A protein surface that mixes charged and aliphatic side chains sets a binder a double problem: it must cover the hydrophobic parts without burying charges that have no partner. The helical face of the ribonuclease VapC from Actinomycetes was such a surface, and the binder was an antibody Fv.

Target sequence: MIYLDSCALVKLVITEQETAALLARLRGHDEEVVTSELALTEVIRVVRRSCYTAQRELRVEPAVLDQRLTAAAEVLDRVDQLVVDTDTLLRAGMFADDPHLGSLDAIHLVCALEIGPDLASFITYDRALAKAAADRGIPVEQPH

Starting design: VH: EVQLVQSGPELKKPGASVKVSCKASGYTFTDYGMNWVRQAPGQGLEWMGWILPRFGIPTYADDFKGRFVFSLDTSVSTAYLQISSLKAEDTAVYYCERRRPGGNWGQGTLVTVSS VL: DIQVTQSPSSLSASVGDRVTITCITSTDLVFGANWYQQKPGKVPKLLISGYPRLQPGVPSRFSGSGSGTDFTLTISSLQPEDVATYYCLQQGLTVFTFGQGTKVEIK

Predicted complex (target, then binder):
Amino acid sequence: MIYLDSCALVKLVITEQETAALLARLRGHDEEVVTSELALTEVIRVVRRSCYTAQRELRVEPAVLDQRLTAAAEVLDRVDQLVVDTDTLLRAGMFADDPHLGSLDAIHLVCALEIGPDLASFITYDRALAKAAADRGIPVEQPH
Amino acid sequence: EVQLVQSGPELKKPGASVKVSCKASGYTFTDYGMNWVRQAPGQGLEWMGWILPRFGIPTYADDFKGRFVFSLDTSVSTAYLQISSLKAEDTAVYYCERRRPGGNWGQGTLVTVSS
Amino acid sequence: DIQVTQSPSSLSASVGDRVTITCITSTDLVFGANWYQQKPGKVPKLLISGYPRLQPGVPSRFSGSGSGTDFTLTISSLQPEDVATYYCLQQGLTVFTFGQGTKVEIK
């Protein structure tokens, strides 16, 4: 399995300089691509915010917002979402290795740890999450 | 077992409308997107677009923006394709396919448009 | 929408021959190609998904590969039951596009 966090998934919705490299990496393996149920909220929220100014004014035509939300839904449909149950949330809250690791990052990390030996790669562009994953021996990648 | 059962063949005149149904069973309908694919007689496959039951959001390929409408009734696990202002060139077999994993196809619905 | 060119449009080969079908896209911003087989009067059958993942029950003589914008279906040793039309479906970021199809026949 290849685990993508929400920042990696957003690169498949909003084309950035890493998007082509990320797609090439996903094409290069026959591994199943997975994420957390948390991504259902995070990806859609990030994409929505990208269409607004800091003053909460819409900075794109309404049709462009609809297109980007459709693209987010498309990407989320391509990947399986690992369940975030009470046990996952408790383990994420009790994660001791980095007391400054944010709650959302901790949930992603615990979801990835729950895959166990079937985890071939953990793809994130967040430095804190990448370090926390690497400290647990998770193979971390940042295709670029 | 995953099954997609489509409505029966339709014979229509130009200018009429048609609504093709695709009833899903054997899985959670709202968890998977539904593709629509057209095949005109003797021609290749054309991806028309898809709809996400979880979000109710359709996406259309460029050639299918306008007269083609995807919709859902989640209470009966059914996807619909509606074609308005039918033209002779709309004569084709119309397939539904569960987007992920691919390979779960409806049996196809022949729509014939002739004067 | 992305543009997809599938080649050849038809081919004729002998039993046991190696057959190669190509699918070229207008962009490398794609998830990869699905490959479908369709026999006359039948619904299409998925052979290879996303990237070269062989589907359950599909013979191992079928394989897929891809790089950049170029994607390939290979039949290592053509069999009589492989007479069909083959389609690539290229998966863009928001839309998919079928290739034109390749009709495979036995000499």

Every structure and outcome here was computed, and none was tested by experiment. Numbering runs sequentially along each chain rather than by an antibody scheme. Binder residues are marked heavy or light, and all others belong to the target. Each variant was made from and compared with the working design, the best up to that point. The starting design could not be placed on the target with confidence.

Heavy L52D lowered the predicted affinity. The edit exchanged a hydrophobic side chain in CDR-H2 for a carboxylate, but neither form of the antibody had a reliable pose, so no contact could explain the difference.

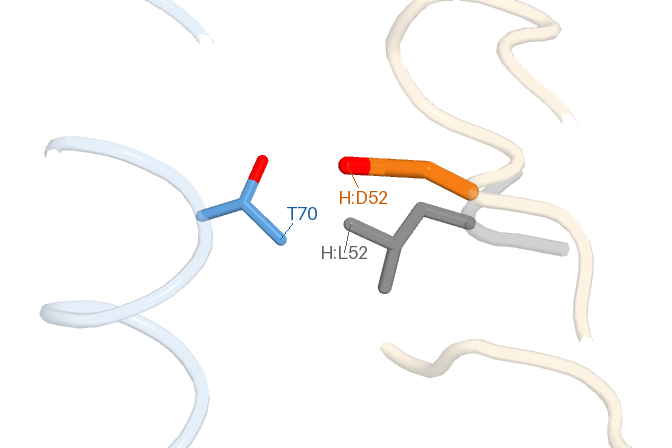
Heavy L52D near target T70, with the old binder overlaid on the new pose; in the close-ups, old side chains are gray, new ones orange and target residues blue. The close-ups each come from a single predicted structure, whose polar contacts are dashed; the discussion ignores those that don't recur across predictions.

With heavy R54I + heavy R99Y + light F96W, predicted affinity was also lower. This variant removed positive charge from CDR-H2 and CDR-H3 and enlarged an aromatic ring in CDR-L3. Its placement remained uncertain, and the cause of the loss could not be identified.

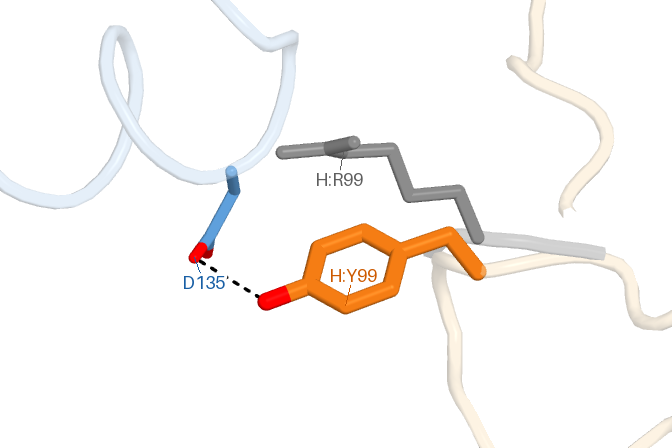
Heavy R99Y and target D135, with the old binder overlaid on the new pose.

Heavy R99T + light D28S + light L29P decreased the predicted affinity. The edits removed a charge from each of CDR-H3 and CDR-L1 and constrained the latter's backbone, again without yielding an interpretable interface.

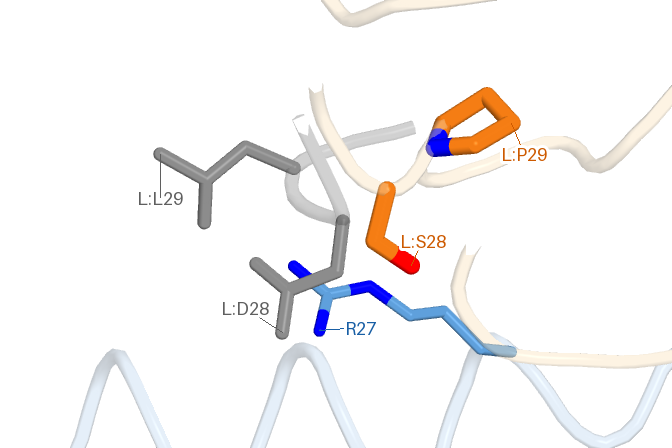
Light L29P and light D28S beside target R27, with the old binder overlaid on the new pose.

Predicted affinity decreased for heavy F55D + light Q91H + light F96Y. A phenyl ring in CDR-H2 gave way to an acid, and CDR-L3 gained polar rings. No dependable pose emerged, and the starting sequence remained the working design.

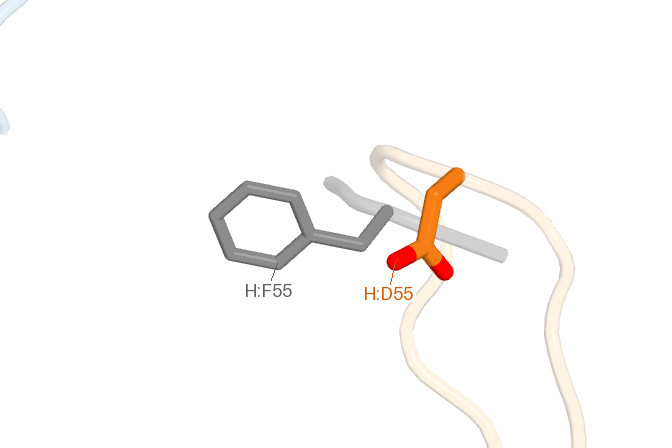
Heavy F55D, with the old binder overlaid on the new pose and no target residue close enough to be drawn.

Heavy P101K + light Y51W + light F96H increased the predicted affinity, and the antibody now adopted a defined pose. Heavy K101, in CDR-H3, formed salt bridges with target E32 and D80. Light W51, in CDR-L2, lay against L26 and R78 and hydrogen-bonded to the R78 backbone, while light H96, in CDR-L3, touched and hydrogen-bonded to E74. Each new side chain offered a donor or charge suited to its neighbours, although their separate contributions were unknown. All three edits entered the working design.

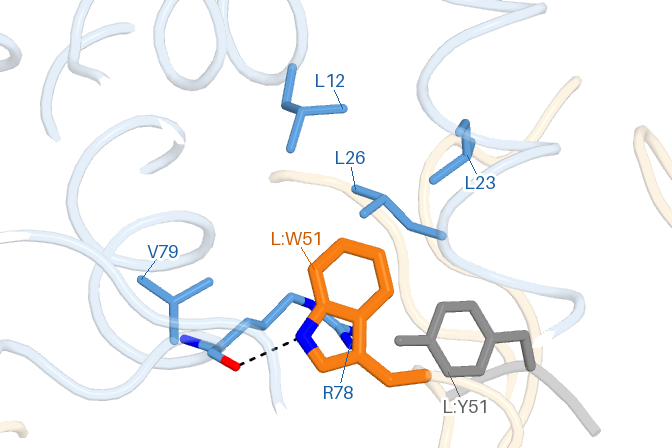
Light Y51W among target L12, L23, L26, R78 and V79, with the old binder overlaid on the new pose.

For light L29D + light F31Q + light L93D, predicted affinity was lower, and the pose became uncertain again. In CDR-L1, light F31 had rested against target L12, L23, V75 and R78, whereas light L29 only grazed L23. Light L93, in CDR-L3, had covered A71. Bringing polar groups to these largely aliphatic surfaces probably cost desolvation energy with little in return.

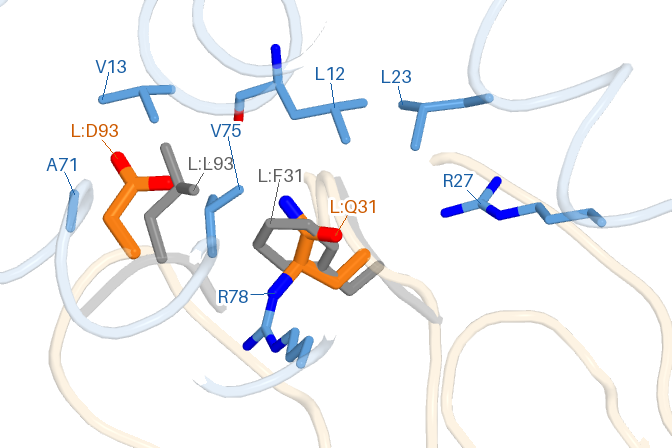
Light F31Q and light L93D with target L12, V13, L23, R27, A71, V75 and R78.

Heavy R54G + light F31G gave a much lower predicted affinity and no trustworthy pose. The glycines removed both the hydrogen bond from heavy R54 to target Q81 and the aromatic packing of light F31, and may also have loosened their loops. Both variants lacking light F31 had lost the pose, which suggested that the ring mattered, though neither changed it alone.

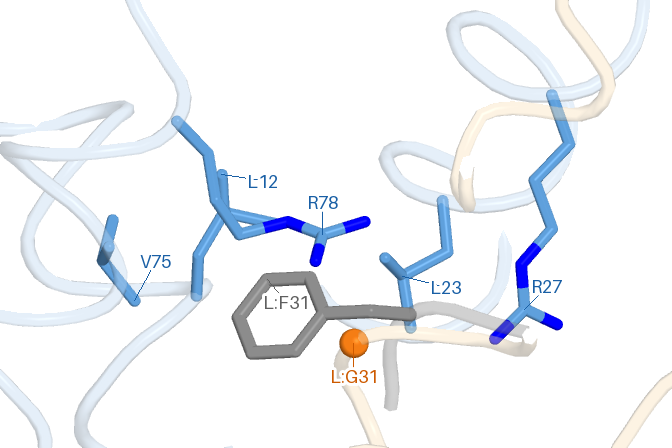
Light F31G with target L12, L23, R27, V75 and R78.

Light L29P, this time on its own, greatly increased the predicted affinity and was carried forward. The leucine had made only marginal contact with target L23, while the proline backbone accepted a hydrogen bond from R27. Nearby, light D28 gained a salt bridge to R27 and light F31 reached E74. These gains came despite light W51 losing its packing with R78, light P52 leaving R27, and heavy R99 approaching the like charge of R78. Proline plausibly held CDR-L1 in a shape suited to R27. Its earlier appearance, alongside other edits in an antibody with no settled pose, had revealed none of this.

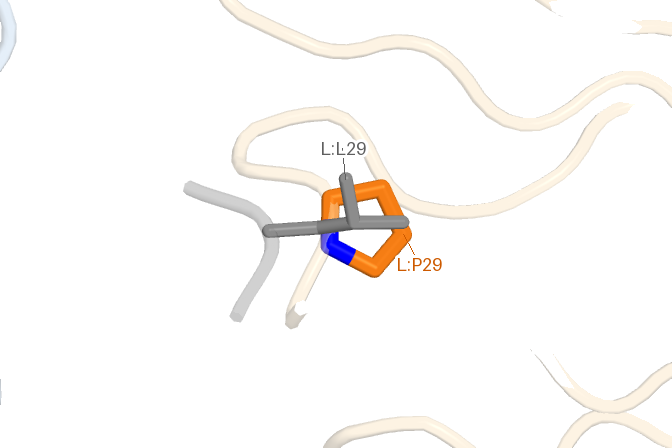
Light L29P, with no target residue close enough to be drawn.

Predicted affinity decreased sharply with heavy R100K + light W51Y + light T94V. Heavy R100 had packed against target D77 and R78, hydrogen-bonded to the D77 backbone and paired with D80. Lysine kept that salt bridge and found the V79 backbone, but let go of D77. Light Y51 touched L26 and R27 just as the tryptophan had. In CDR-L3, light V94 retained A71 but lost the threonine's contacts with Q67 and T70, and a new contact between light L93 and V13 did not compensate. The broad guanidinium group and the threonine hydroxyl may have suited these polar surroundings better than their seemingly conservative replacements.

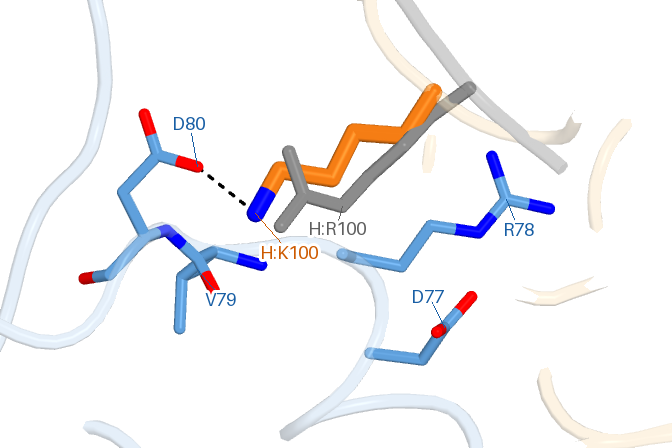
Heavy R100K with target D77, R78, V79 and D80.

Heavy G33H + light R53G likewise left the predicted affinity far lower. The backbone of heavy G33, in CDR-H1, had hydrogen-bonded to target D77; histidine instead pressed against E74. Heavy R99 lost its salt bridge to E74, and heavy W50 and T59 lost contact with A73 and T70, as though the added bulk had pushed the heavy chain off the helix. The glycine in CDR-L2 also abolished the salt bridge from light R53 to D30, so either edit could have been responsible. Renewed contact between light W51 and R78 was not enough to offset these losses.

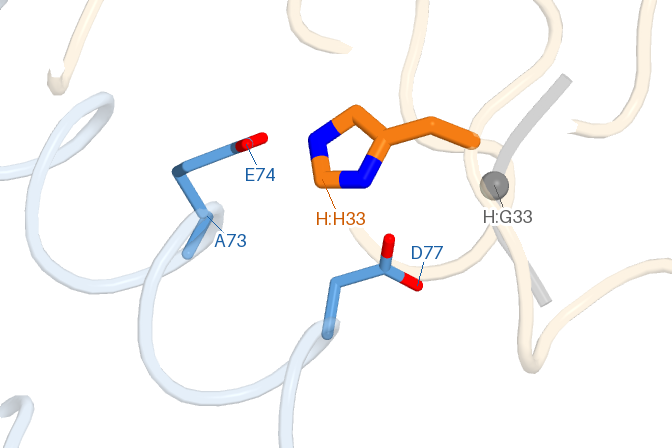
Heavy G33H with target A73, E74 and D77.

Heavy K101R left the predicted affinity essentially unchanged. Lysine had bridged target E32 and D80, whereas arginine paired only with D80, and neighbouring heavy R100 gained packing against that residue. Either cation appeared to serve beside this acidic patch, and the working design kept its lysine.

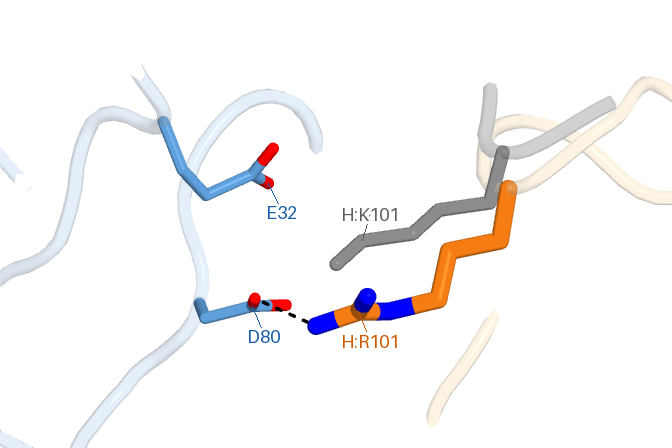
Heavy K101R with target E32 and D80.

With heavy L52D + light V30R, predicted affinity was higher, and both edits were retained. Light V30, in CDR-L1, had contributed only a backbone hydrogen bond to target R27. Arginine preserved it, extended along L23, and hydrogen-bonded to T15 and the L12 backbone. Light W51 regained packing and a hydrogen bond with R78, although the salt bridge from light D28 to R27 disappeared. Heavy D52 scarcely reached A73, against which the leucine had packed. The contacts therefore pointed to the arginine as the likelier source of the gain, but no variant separated the two edits in this background.

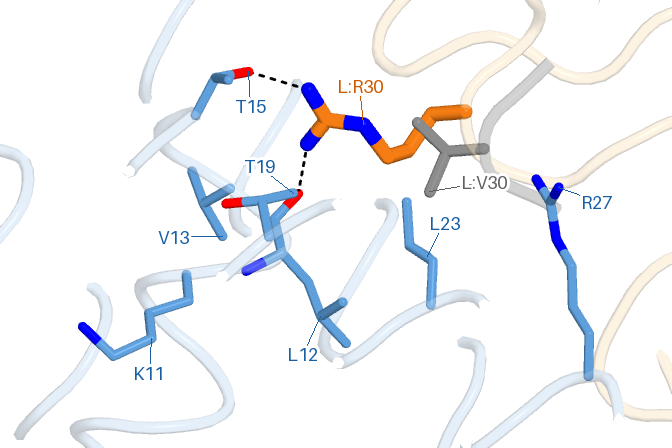
Light V30R with target K11, L12, V13, T15, T19, L23 and R27.

The single edit heavy W50Y decreased the predicted affinity. The indole in CDR-H2 had spanned target A73, E74 and D77, which the smaller tyrosine only skimmed. Heavy D52 and F55 gained contact with A73, but heavy F55 left L40 and heavy R100 lost a hydrogen bond to the V79 backbone. The larger ring thus seemed both to cover the helix and to keep neighbouring loops in register.

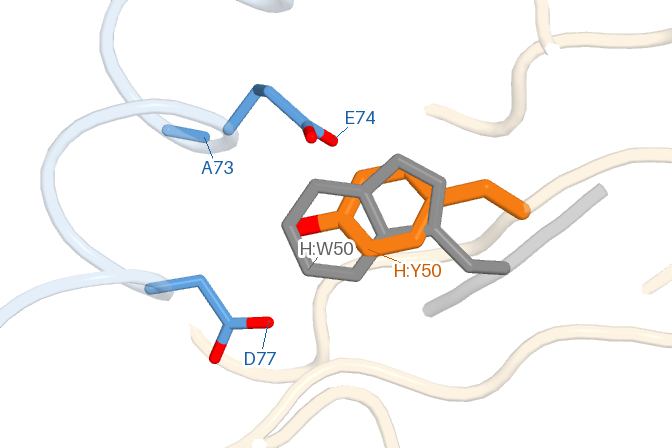
Heavy W50Y with target A73, E74 and D77.

Heavy G33S + heavy R100Y + light P52V reduced the predicted affinity markedly, and the antibody could no longer be placed reliably. Heavy R100 had been hydrogen-bonded to the backbones of target D77 and V79, packed along D77 to V79 and paired with D80, a combination that neutral tyrosine could hardly reproduce. The serine added bulk where heavy G33 met D77, while light P52, in CDR-L2, had only brushed R78. Losing the arginine was a plausible cause, though not an isolated one.

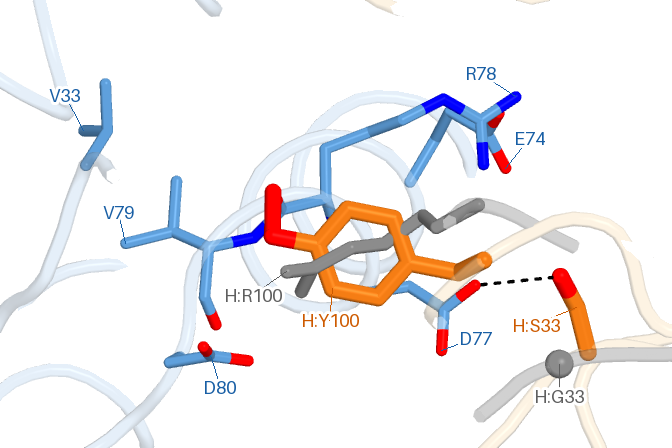
Heavy R100Y and heavy G33S with target V33, E74, D77, R78, V79 and D80.

A large decrease in predicted affinity followed heavy G33S + heavy R99Y + light R30K. Heavy S33 still hydrogen-bonded to target D77, and light K30 kept most of the arginine's contacts, adding packing with L12 but losing T15. Heavy Y99 lay against R78, relieving the like-charge approach at the price of the salt bridges to E74 and D77. CDR-H2 gained contacts with T70 and A73, but heavy W50 left D77, heavy R54 left Q81, heavy F55 left L40, and heavy D52 came close to the negative charge of D77. Leaving the helix's acids without their cationic partner probably outweighed any relief near R78.

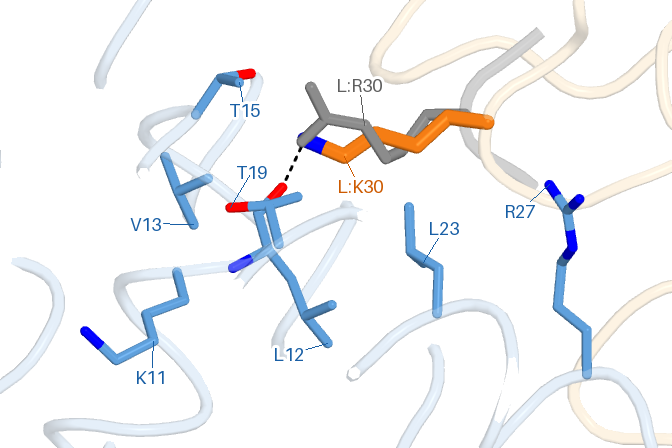
Light R30K with target K11, L12, V13, T15, T19, L23 and R27.

Predicted affinity was much lower for heavy K101H + light R53N. Histidine, shorter and mostly neutral, made no stable contact where lysine had paired with target E32 and D80. Asparagine merely approached H29 and D30, giving up the salt bridge to D30, and light W51 lost its backbone hydrogen bond to R78. Set beside the tolerance of heavy K101R, this suggested that the acidic edge of the site favored long cationic side chains.

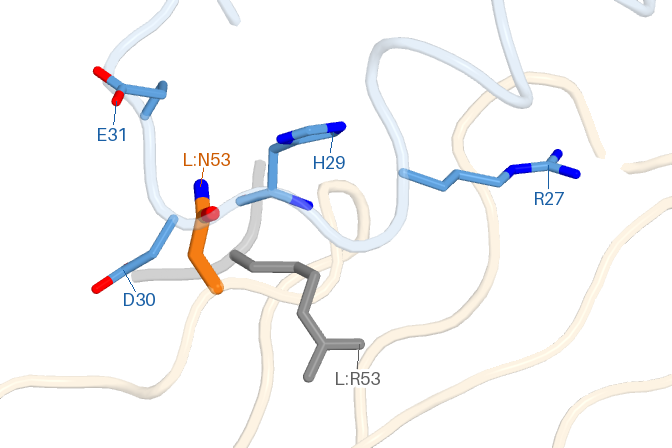
Light R53N with target R27, H29, D30 and E31.

The best design overall therefore carried heavy L52D + heavy P101K + light L29P + light V30R + light Y51W + light F96H. Its modelled interface was confident, and its predicted affinity was far higher than that of the starting design.

Final design: VH: EVQLVQSGPELKKPGASVKVSCKASGYTFTDYGMNWVRQAPGQGLEWMGWIDPRFGIPTYADDFKGRFVFSLDTSVSTAYLQISSLKAEDTAVYYCERRRKGGNWGQGTLVTVSS VL: DIQVTQSPSSLSASVGDRVTITCITSTDPRFGANWYQQKPGKVPKLLISGWPRLQPGVPSRFSGSGSGTDFTLTISSLQPEDVATYYCLQQGLTVHTFGQGTKVEIK

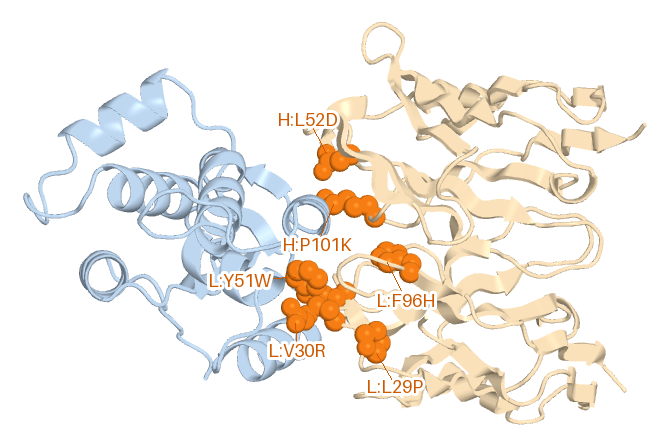
The whole final complex, with the target pale blue, the binder pale orange and side chains that differ from the start as orange spheres.

Taken together, the predictions favored a binder that met the target's acids with long cations: arginine at heavy 99 for E74 and D77, arginine at heavy 100 for D80 and the adjacent backbone, lysine or arginine at heavy 101 near E32 and D80, and arginine at light 53 for D30. Light H96 and heavy R54 added hydrogen bonds to E74 and Q81. Large aromatics supplied the packing, with heavy W50 across A73, E74 and D77, heavy F55 on L40, I44 and L76, light F31 on E74, V75 and R78, and light W51 on L26, R27, V33 and R78. In CDR-L1, proline at light 29 was favored for the backbone contact with R27, and arginine at light 30 reached L12, T15 and L23.

The predictions disfavored neutralizing those cations, shrinking the aromatics, placing acids against aliphatic patches, and adding a side chain at heavy G33. Only light L29P and heavy W50 had their value shown by single edits; the other preferences were inferred largely from combined edits and modelled contacts.